# Fitting a nanobody to a nuclear transport factor 2 family protein

A pocket lined with aromatic and aliphatic side chains, with polar groups set among them and charges around its rim, poses an awkward chemical problem. A binder must cover the oily surface without crowding it or leaving polar atoms buried and unpaired. Here that pocket belonged to a nuclear transport factor 2 family protein from Actinomycetota, and the binder was a nanobody.

The target: MSVHDDLLELERAAWKAFSSDGDSAAAFYEQVLARHVLMLLPGGLVIDDRAQIVDSMRGAPWTSFELSNERVLQLTEGSAVGAYQATARRGKSDYTALFNSTYVREGDSWRLAVHQQTPV

The starting nanobody: QVQLVESGGGLVQAGGSLRLSCGASGTTSNIDVMGWYRQASGKQRELVASILEMPGPIYADSVKGRFTISRDNAKNTVYLQMNSLKPEDTAVYYCKAFLVRDRRGYDYWGQGTQVTVSS

Here is the predicted structure of the unmutated complex.
Amino acid sequence: MSVHDDLLELERAAWKAFSSDGDSAAAFYEQVLARHVLMLLPGGLVIDDRAQIVDSMRGAPWTSFELSNERVLQLTEGSAVGAYQATARRGKSDYTALFNSTYVREGDSWRLAVHQQTPV
Amino acid sequence: QVQLVESGGGLVQAGGSLRLSCGASGTTSNIDVMGWYRQASGKQRELVASILEMPGPIYADSVKGRFTISRDNAKNTVYLQMNSLKPEDTAVYYCKAFLVRDRRGYDYWGQGTQVTVSS
């Protein structure tokens, strides 16, 4: 598989976990986070503590999601960015945002180093 | 213009509980992020808890397991349930709202409510 397919497969797996339950989402992030990680979230929130990030994933699950406009920028042999728009639905509201997921290689695995959301 | 009104602060013994409320008015649409910050005398304002669409609620390490943030979107109200209060929780607690729909990205703040925890 190409780096493009690997990163997007990881992002789709993350969204399936976000759509299952909070424990599944937390478990997914526990496995996928890089040693050093940074989340940039709406409202000027910046989180770099691994345990805090994993715990924050225990939110209510999405009932549906759609990813679109997927792009992958390979920056180096060991670093790449997956970017896309996601629209997700839970209850009576929708959430749409642009996502940036920056992965680095740690051994044979791609690990998530930066997560950024830009709501639309 | 968005206005935020906090309530529920007060004086409480260590080990006690308080529930803060913050109602938002002056908007009909998405408040993308709501949260609580606090400022103790002589210290910088710090995040206590925030609730956003994704991920789930975010807590400062110092309050995790003791405080719970929740939101009633129908009332545009955010709550902070504070249990097992300690003297170091003494601070002015501020409600914050952030709205992405305004392209200027404005943060809105409440006036603050005092929480005092006696030993």
């Amino acid at each position: 598989m190409s780096v493009h397919d690997d990163l997007l497969e990881l992002e789709r797996a993350a969204w399936k976990a976000f759509s299952s339950d909070g424990d599944s989402a937390a478990a997914f992030y526990e496995q996928v986070l890089a040693r050093h990680v940074l989340m940039l979230l709406p409202g000027g929130l910046v989180i770099d503590d691994r345990a805090q990030i994993v715990d924050s994933m225990r939110g209510a699950p999405w009932t549906s999601f759609e990813l679109s406009n997927e792009r992958v920028l390979q920056l180096t042999e060991g670093s790449a960015v997956g970017a896309y728009q996601a629209t997700a639905r839970r209850g009576k509201s929708d959430y749409t945002a642009l996502f940036n997921s920056t992965y680095v290689r740690e051994g044979d695995s791609w690990r998530l180093a930066v997560h950024q959301q830009t709501p639309v | 213009q968005v206005q935020l009104v906090e309530s529920g602060g007060g004086l409480v013994q260590a080990g006690g509980s308080l529930r803060l409320s913050c109602g938002a008015s002056g908007t009909t649409s998405n408040i993308d992020v709501m949260g609580w910050y606090r400022q103790a005398s002589g210290k910088q304002r710090e995040l206590v808890a925030s609730i956003l669409e994704m991920p789930g609620p975010i807590y400062a390490d110092s309050v995790k397991g003791r405080f719970t943030i929740s939101r009633d979107n129908a009332k545009n109200t955010v709550y902070l349930q504070m249990n097992s209060l300690k003297p170091e929780d003494t601070a002015v607690y501020y409600c914050k709202a952030f709205l992405v729909r305004d392209r200027r990205g404005y943060d809105y703040w409440g006036q603050g409510t005092q929480v005092t925890v006696s030993s």

All structures were predicted, and every gain or loss was computed from them rather than measured. Numbering runs sequentially along each chain, not by an antibody scheme.

At the start, the nanobody's CDR2 loop placed M54 against target W15, F18 and F99, while CDR1 and CDR3 met target P42, G43 and P119. Each design was made from the baseline, meaning the best sequence so far, and only a predicted gain carried its substitutions forward.

## Design 1: L52F + G56H

L52F + G56H gave a large predicted loss. Binder L52 had rested against target L41 and L45, and binder G56 had shared a backbone hydrogen bond with target S56. The new complex could not be modelled reliably. Two bulkier side chains may have crowded the loop, and glycine allows backbone shapes that histidine resists.

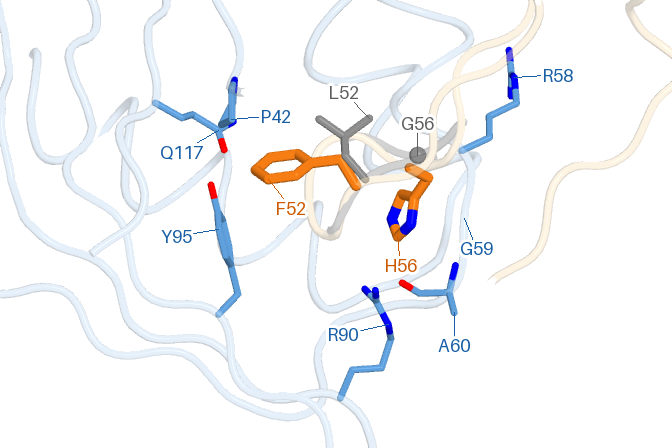
G56H and L52F near target P42, R90 and Y95, with old side chains in gray, new ones in orange and target residues in blue. The close-ups each come from a single predicted structure, whose polar contacts are dashed; the text follows the consensus of the predictions, so the two can differ.

## Design 2: E53Q + P57K

A predicted gain made E53Q + P57K the new baseline. Binder Q53 gave up the glutamate's salt bridge to target R90 but kept the backbone hydrogen bond to it and the contact with target Y95. Binder K57, like the proline, only grazed target S56. The benefit may have been indirect, since binder M54 and F98 gained packing against target Q117 and P42, respectively.

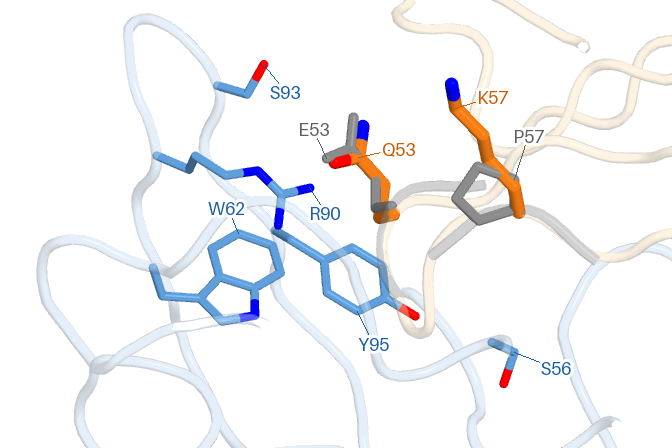
E53Q and P57K with target S56, R90 and Y95.

## Design 3: M54F + K96R

M54F + K96R produced a predicted gain, and both were kept. Binder F54 retained target F18 and F99 and traded packing against W15 and Q117 for M57, W62 and Y95. Binder R96 preserved the hydrogen bond to the backbone of target G43 and also lay against that residue. A rigid ring plausibly suited the aromatic pocket, though either substitution could have contributed.

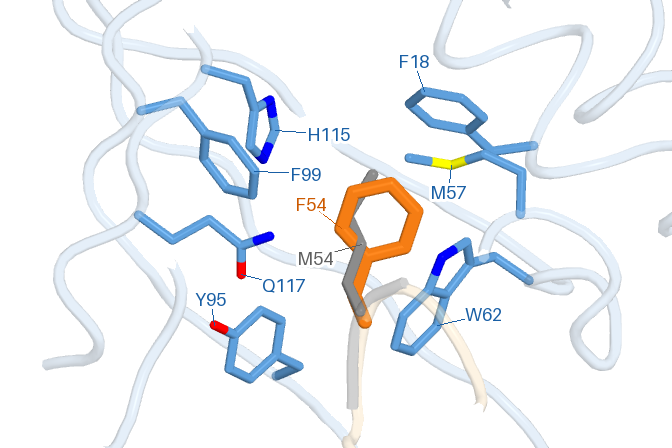
M54F among target F18, M57, W62, Y95 and F99.

## Design 4: F54L + Y59N + F98L

With F54L + Y59N + F98L came a predicted loss. Binder L54 reached target W15 but let go of M57, W62 and Y95, and binder L98 lost target G43. Binder N59 kept the backbone hydrogen bond to target Q52, while the salt bridge from binder K64 to target D55 disappeared. The leucines probably covered less surface than the rings had.

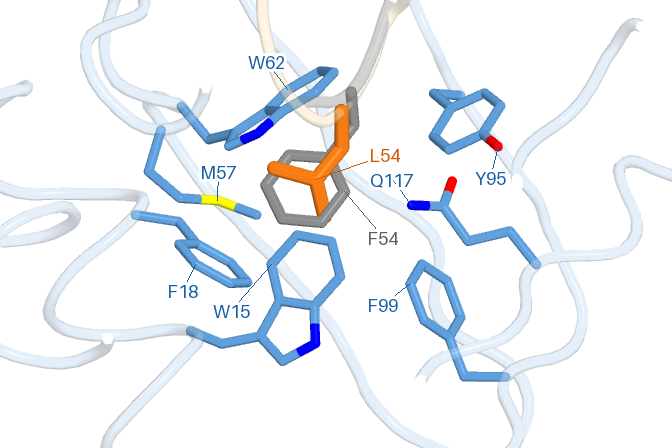
F54L with target W15, F18, W62 and F99.

## Design 5: R96K + V100W

The result of R96K + V100W was a predicted loss. Binder K96 still hydrogen-bonded to target G43 but lacked the arginine's packing. Binder W100 stayed against target P119 and added a hydrogen bond to its backbone. That bond evidently did not offset the cost of losing arginine, accommodating tryptophan, or both.

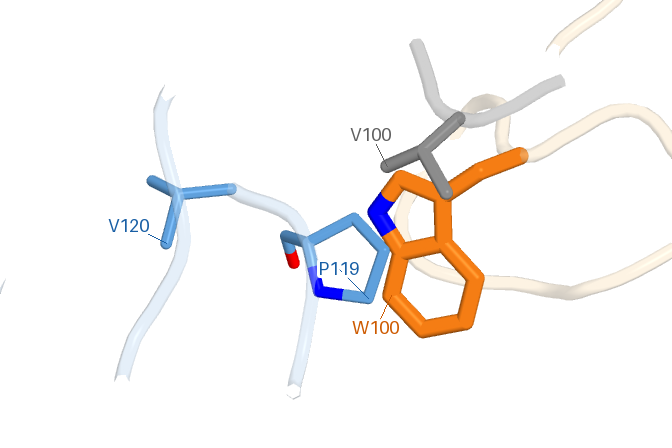
V100W beside target P119 and V120.

## Design 6: V33Q + Y59L

V33Q + Y59L left the prediction essentially unchanged, so the baseline stood. Binder Q33 exchanged the valine's packing against target P42 for a hydrogen bond to its backbone. Binder L59 still bonded to target Q52, as tyrosine and asparagine had, which made sense for a bond formed by the binder's main chain.

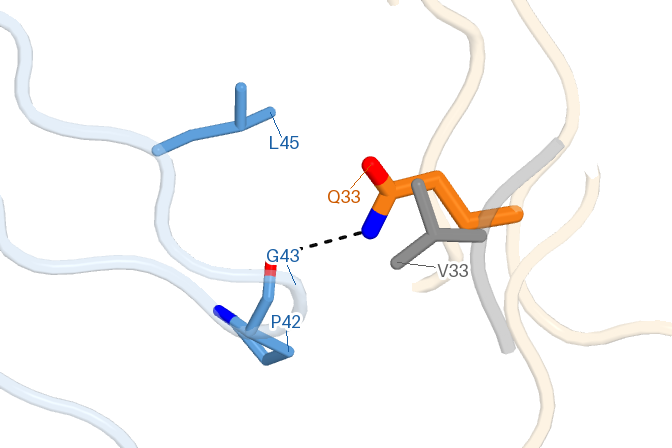
V33Q near target P42, G43 and L45.

## Design 7: L52G + P55R + V100L

A large predicted loss followed L52G + P55R + V100L, and no dependable binding arrangement emerged. In the baseline, binder L52 and P55 together covered target M39, L41, L45, S56 and M57, while binder V100 met target P119. Stripping one side chain and putting a charge beside that mostly nonpolar patch may have unseated CDR2.

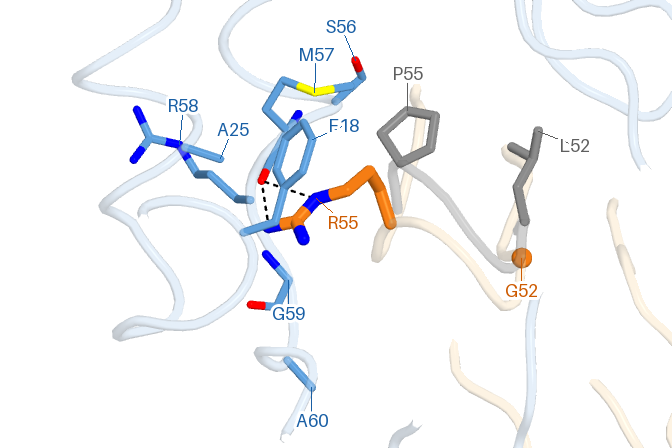
P55R and L52G with target F18, S56, M57 and R58.

## Design 8: F54Y + K57N + F98M

F54Y + K57N + F98M brought a large predicted loss. Binder Y54 hydrogen-bonded to target Y29 and gained packing with W15, H115 and Q117, but left M57 and W62. Binder N57 and M98 kept their predecessors' contacts. Burying a hydroxyl may have cost more than its bond repaid, although the other substitutions could not be cleared.

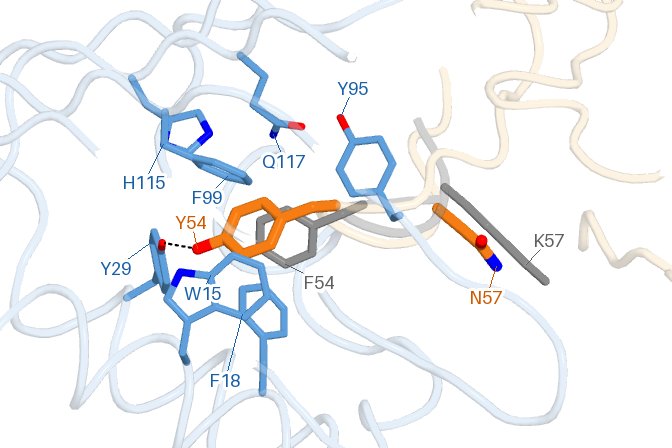
F54Y and K57N with target W15, Y29, H115 and Q117.

## Design 9: L99I + V100T

L99I + V100T made no appreciable difference to the prediction and was not kept. Binder position 99 had no lasting contact with the target in either form. Binder T100, similar in shape to valine, sat against target P119 just as V100 had.

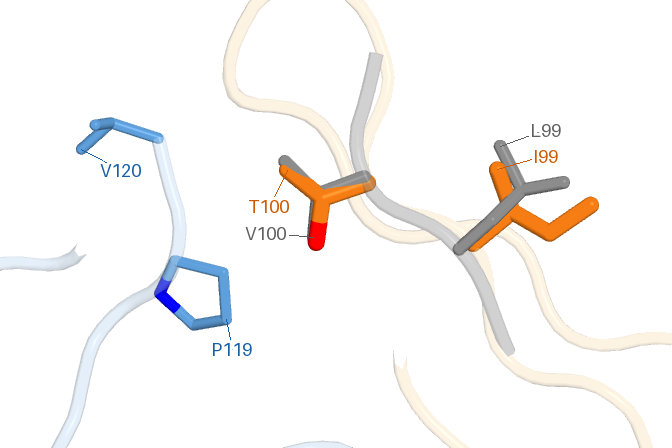
V100T and L99I with target P119 and V120.

## Design 10: S50Y + I58L

S50Y + I58L registered a predicted loss. Binder Y50 leaned on target L45, which serine had only brushed, and binder L58 added target Q52 to its contact with I47. However, binder L47 lost target L45, and binder D61 came close to the similarly charged target D49. Those indirect costs may have outweighed the new packing.

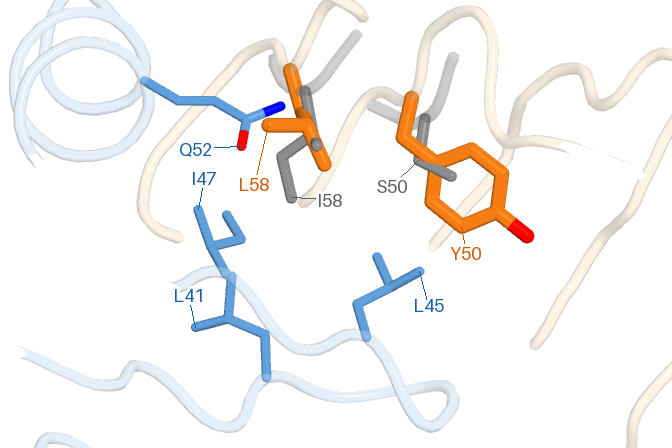
I58L and S50Y beside target L45, I47 and Q52.

## Design 11: Q53Y + R103Y

For Q53Y + R103Y, the outcome was a predicted loss. Binder Y53 reproduced the glutamine's contacts with target R90 and Y95. Binder R103 had lain against target V120, whereas Y103 found no stable partner, suggesting a weakened edge of the interface.

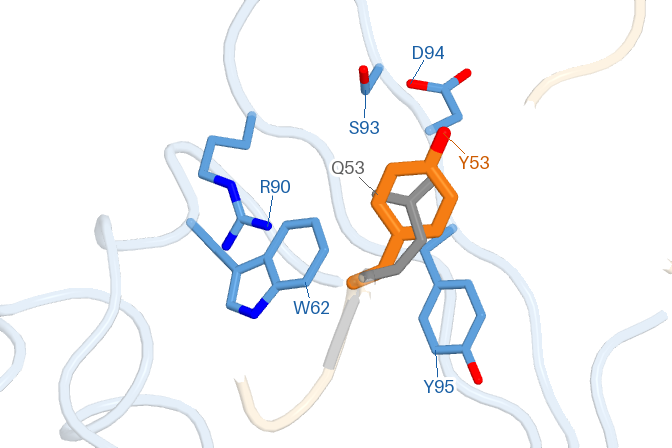
Q53Y near target W62, R90 and Y95.

## Design 12: L52F + V100L

L52F + V100L led to a large predicted loss. Both binder residues kept their partners, with F52 adding target P42 and L100 adding target V120, though binder F98 lost target P42. These contacts did not explain so steep a drop. Crowding at binder position 52 would fit design 1 too, but L52F was never tested alone.

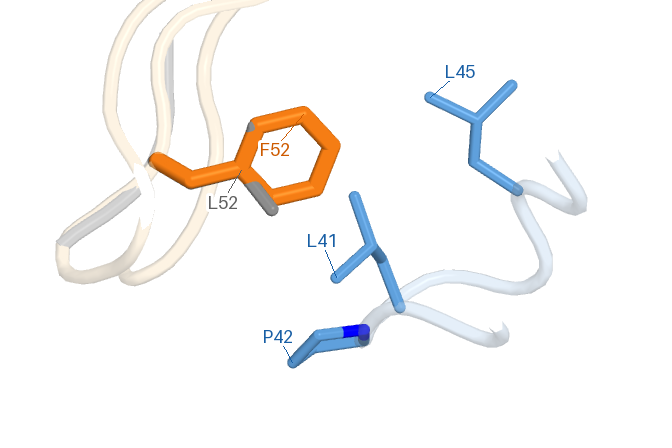
L52F against target L41, P42 and L45.

## Design 13: D32Y + P55H + F98Y

Combining D32Y + P55H + F98Y yielded a predicted loss. Binder Y32 gained packing with target Y95 and P119, and binder Y98 kept the old contacts, but binder H55 lost target M39. Binder F54's backbone bond to target Q117 also vanished, as did binder K64's salt bridge. Proline may have been holding the loop in a useful shape.

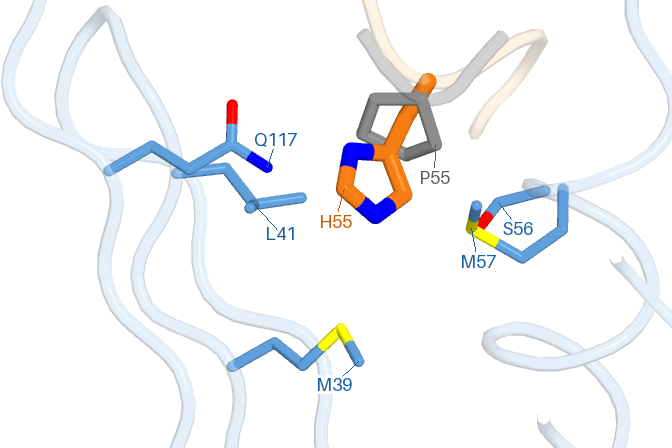
P55H among target M39, L41, S56 and M57.

## Design 14: D32N + S50V + V100T

D32N + S50V + V100T delivered a predicted gain and became the baseline. Binder D32 had only skimmed target Y95, whereas N32 settled against target P119. Binder T100 touched both target P119 and V120, and binder V50 remained marginal at target L45. Binder F54 also picked up packing with target W15 and Q117. Since V100T had been part of the neutral design 9, the gain probably needed at least one of its companions.

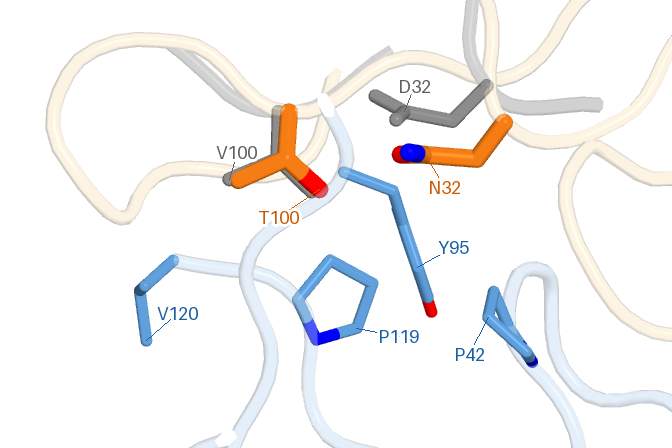
V100T and D32N with target Y95, P119 and V120.

## Design 15: F54Y + P55N

F54Y + P55N came out as a predicted loss. Binder Y54 left target W15, F18, Y95 and F99 and hydrogen-bonded to the target backbone at S56 and A60. Binder N55 made only glancing contacts, while binder L52 lost its packing and binder G56 its backbone bond. The more polar, more flexible tip appeared to have slipped from its seat.

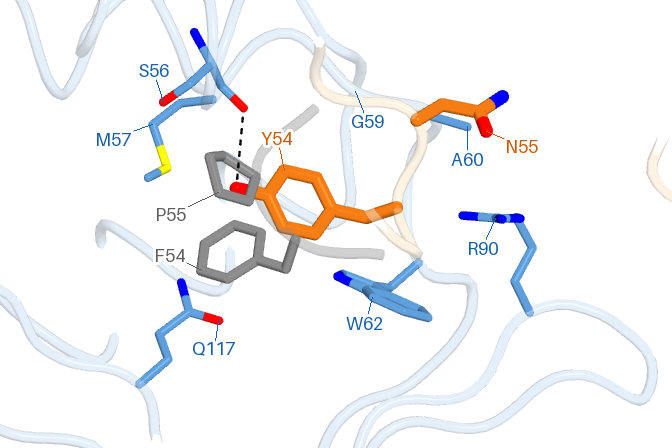
F54Y and P55N near target S56, M57, A60 and W62, with the old binder laid onto the new pose.

## Design 16: F54I + R103Y

A predicted loss accompanied F54I + R103Y. Binder I54 held target W15, F18 and W62 but no longer reached M57, Y95 or F99, and binder Q53 lost its backbone bond to target R90. Binder Y103 kept target V120 this time, so poorer filling of the pocket seemed the likelier cause.

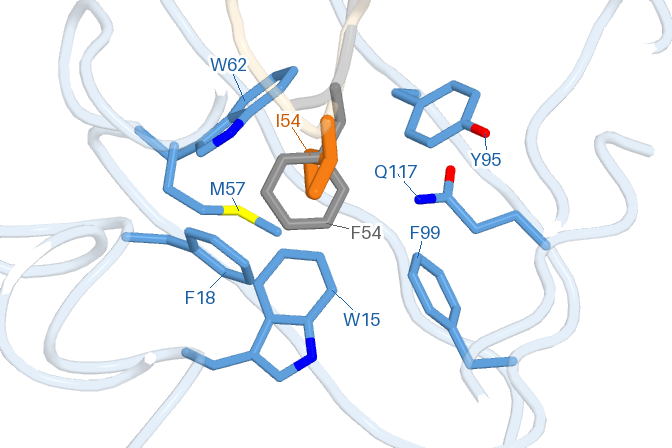
F54I among target W15, F18, W62 and Y95.

## Design 17: F54D + R103Y

F54D + R103Y caused a large predicted loss. Binder D54 hydrogen-bonded to target W62 and Q117 but abandoned W15, F18, M57 and F99, while binder Y103 stayed on target V120. Only position 54 differed from design 16, so aspartate accounted for the steeper drop, probably because removing water from a carboxylate is costly.

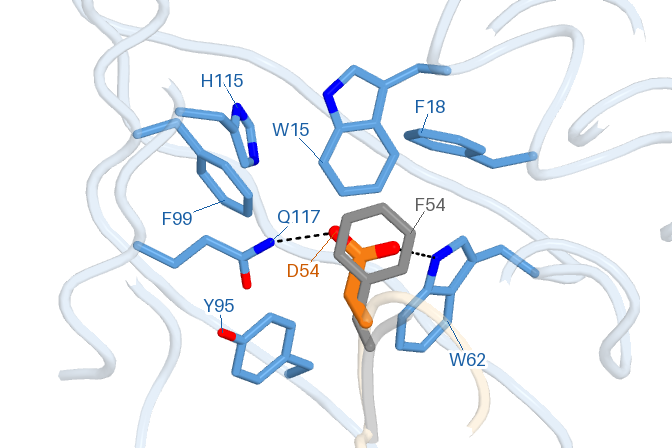
F54D with target F18, W62, Y95 and Q117.

## Design 18: N32D + R96K + T100V

Restoring three starting residues with N32D + R96K + T100V gave a predicted loss. Binder D32 only brushed target P119, binder K96 lost packing against target G43, and binder V100 lost target V120. Several small contacts around the pocket seemed to matter collectively, though their shares could not be separated.

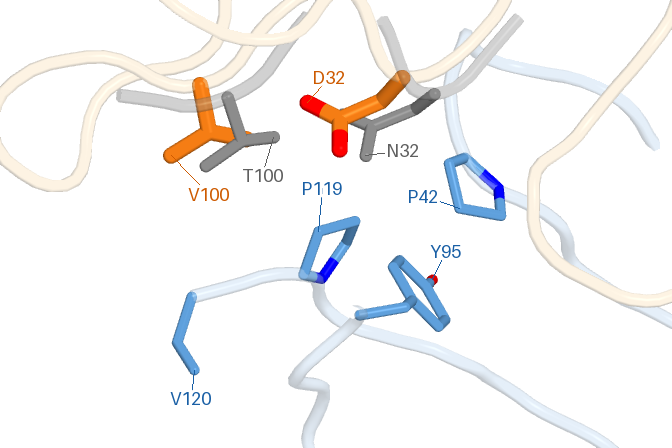
T100V and N32D near target Y95, P119 and V120.

## The final nanobody

Design 14 was the best overall, a large predicted gain over the start with a confidently modelled interface. It carried D32N + S50V + E53Q + M54F + P57K + K96R + V100T.

Its sequence: QVQLVESGGGLVQAGGSLRLSCGASGTTSNINVMGWYRQASGKQRELVAVILQFPGKIYADSVKGRFTISRDNAKNTVYLQMNSLKPEDTAVYYCRAFLTRDRRGYDYWGQGTQVTVSS

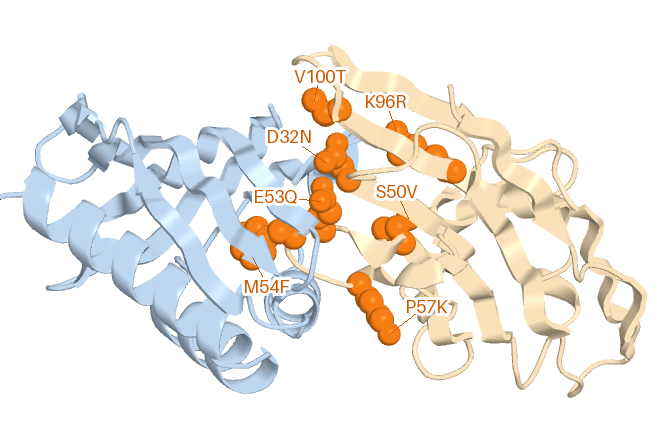
The whole final complex, with the target in pale blue, the binder in pale orange and side chains that differ from the start as orange spheres.

## What this target wants from a binder

The predictions favored an interface built around CDR2, with phenylalanine at binder position 54 filling the pocket of target W15, F18, M57, W62, Y95 and F99. Beside it, they favored binder L52 and P55 on the nonpolar patch around target L41, and G56 pairing with the target backbone. Binder positions 53 and 59 supplied main-chain hydrogen bonds, and a salt bridge to target R90 was dispensable.

Around that core, the favored designs placed binder R96 and F98 over target P42 and G43, small neutral polar residues at binder positions 32 and 100 against target P119, and binder R103 against target V120. Because substitutions were tested in groups, these individual preferences remain inferences.

The predictions argued against aliphatic, hydroxyl-bearing and especially acidic replacements for binder F54, against resizing L52, and against replacing P55. Extra contacts or hydrogen bonds often came with predicted losses, so the models favored refining the rim while keeping the central loop seated.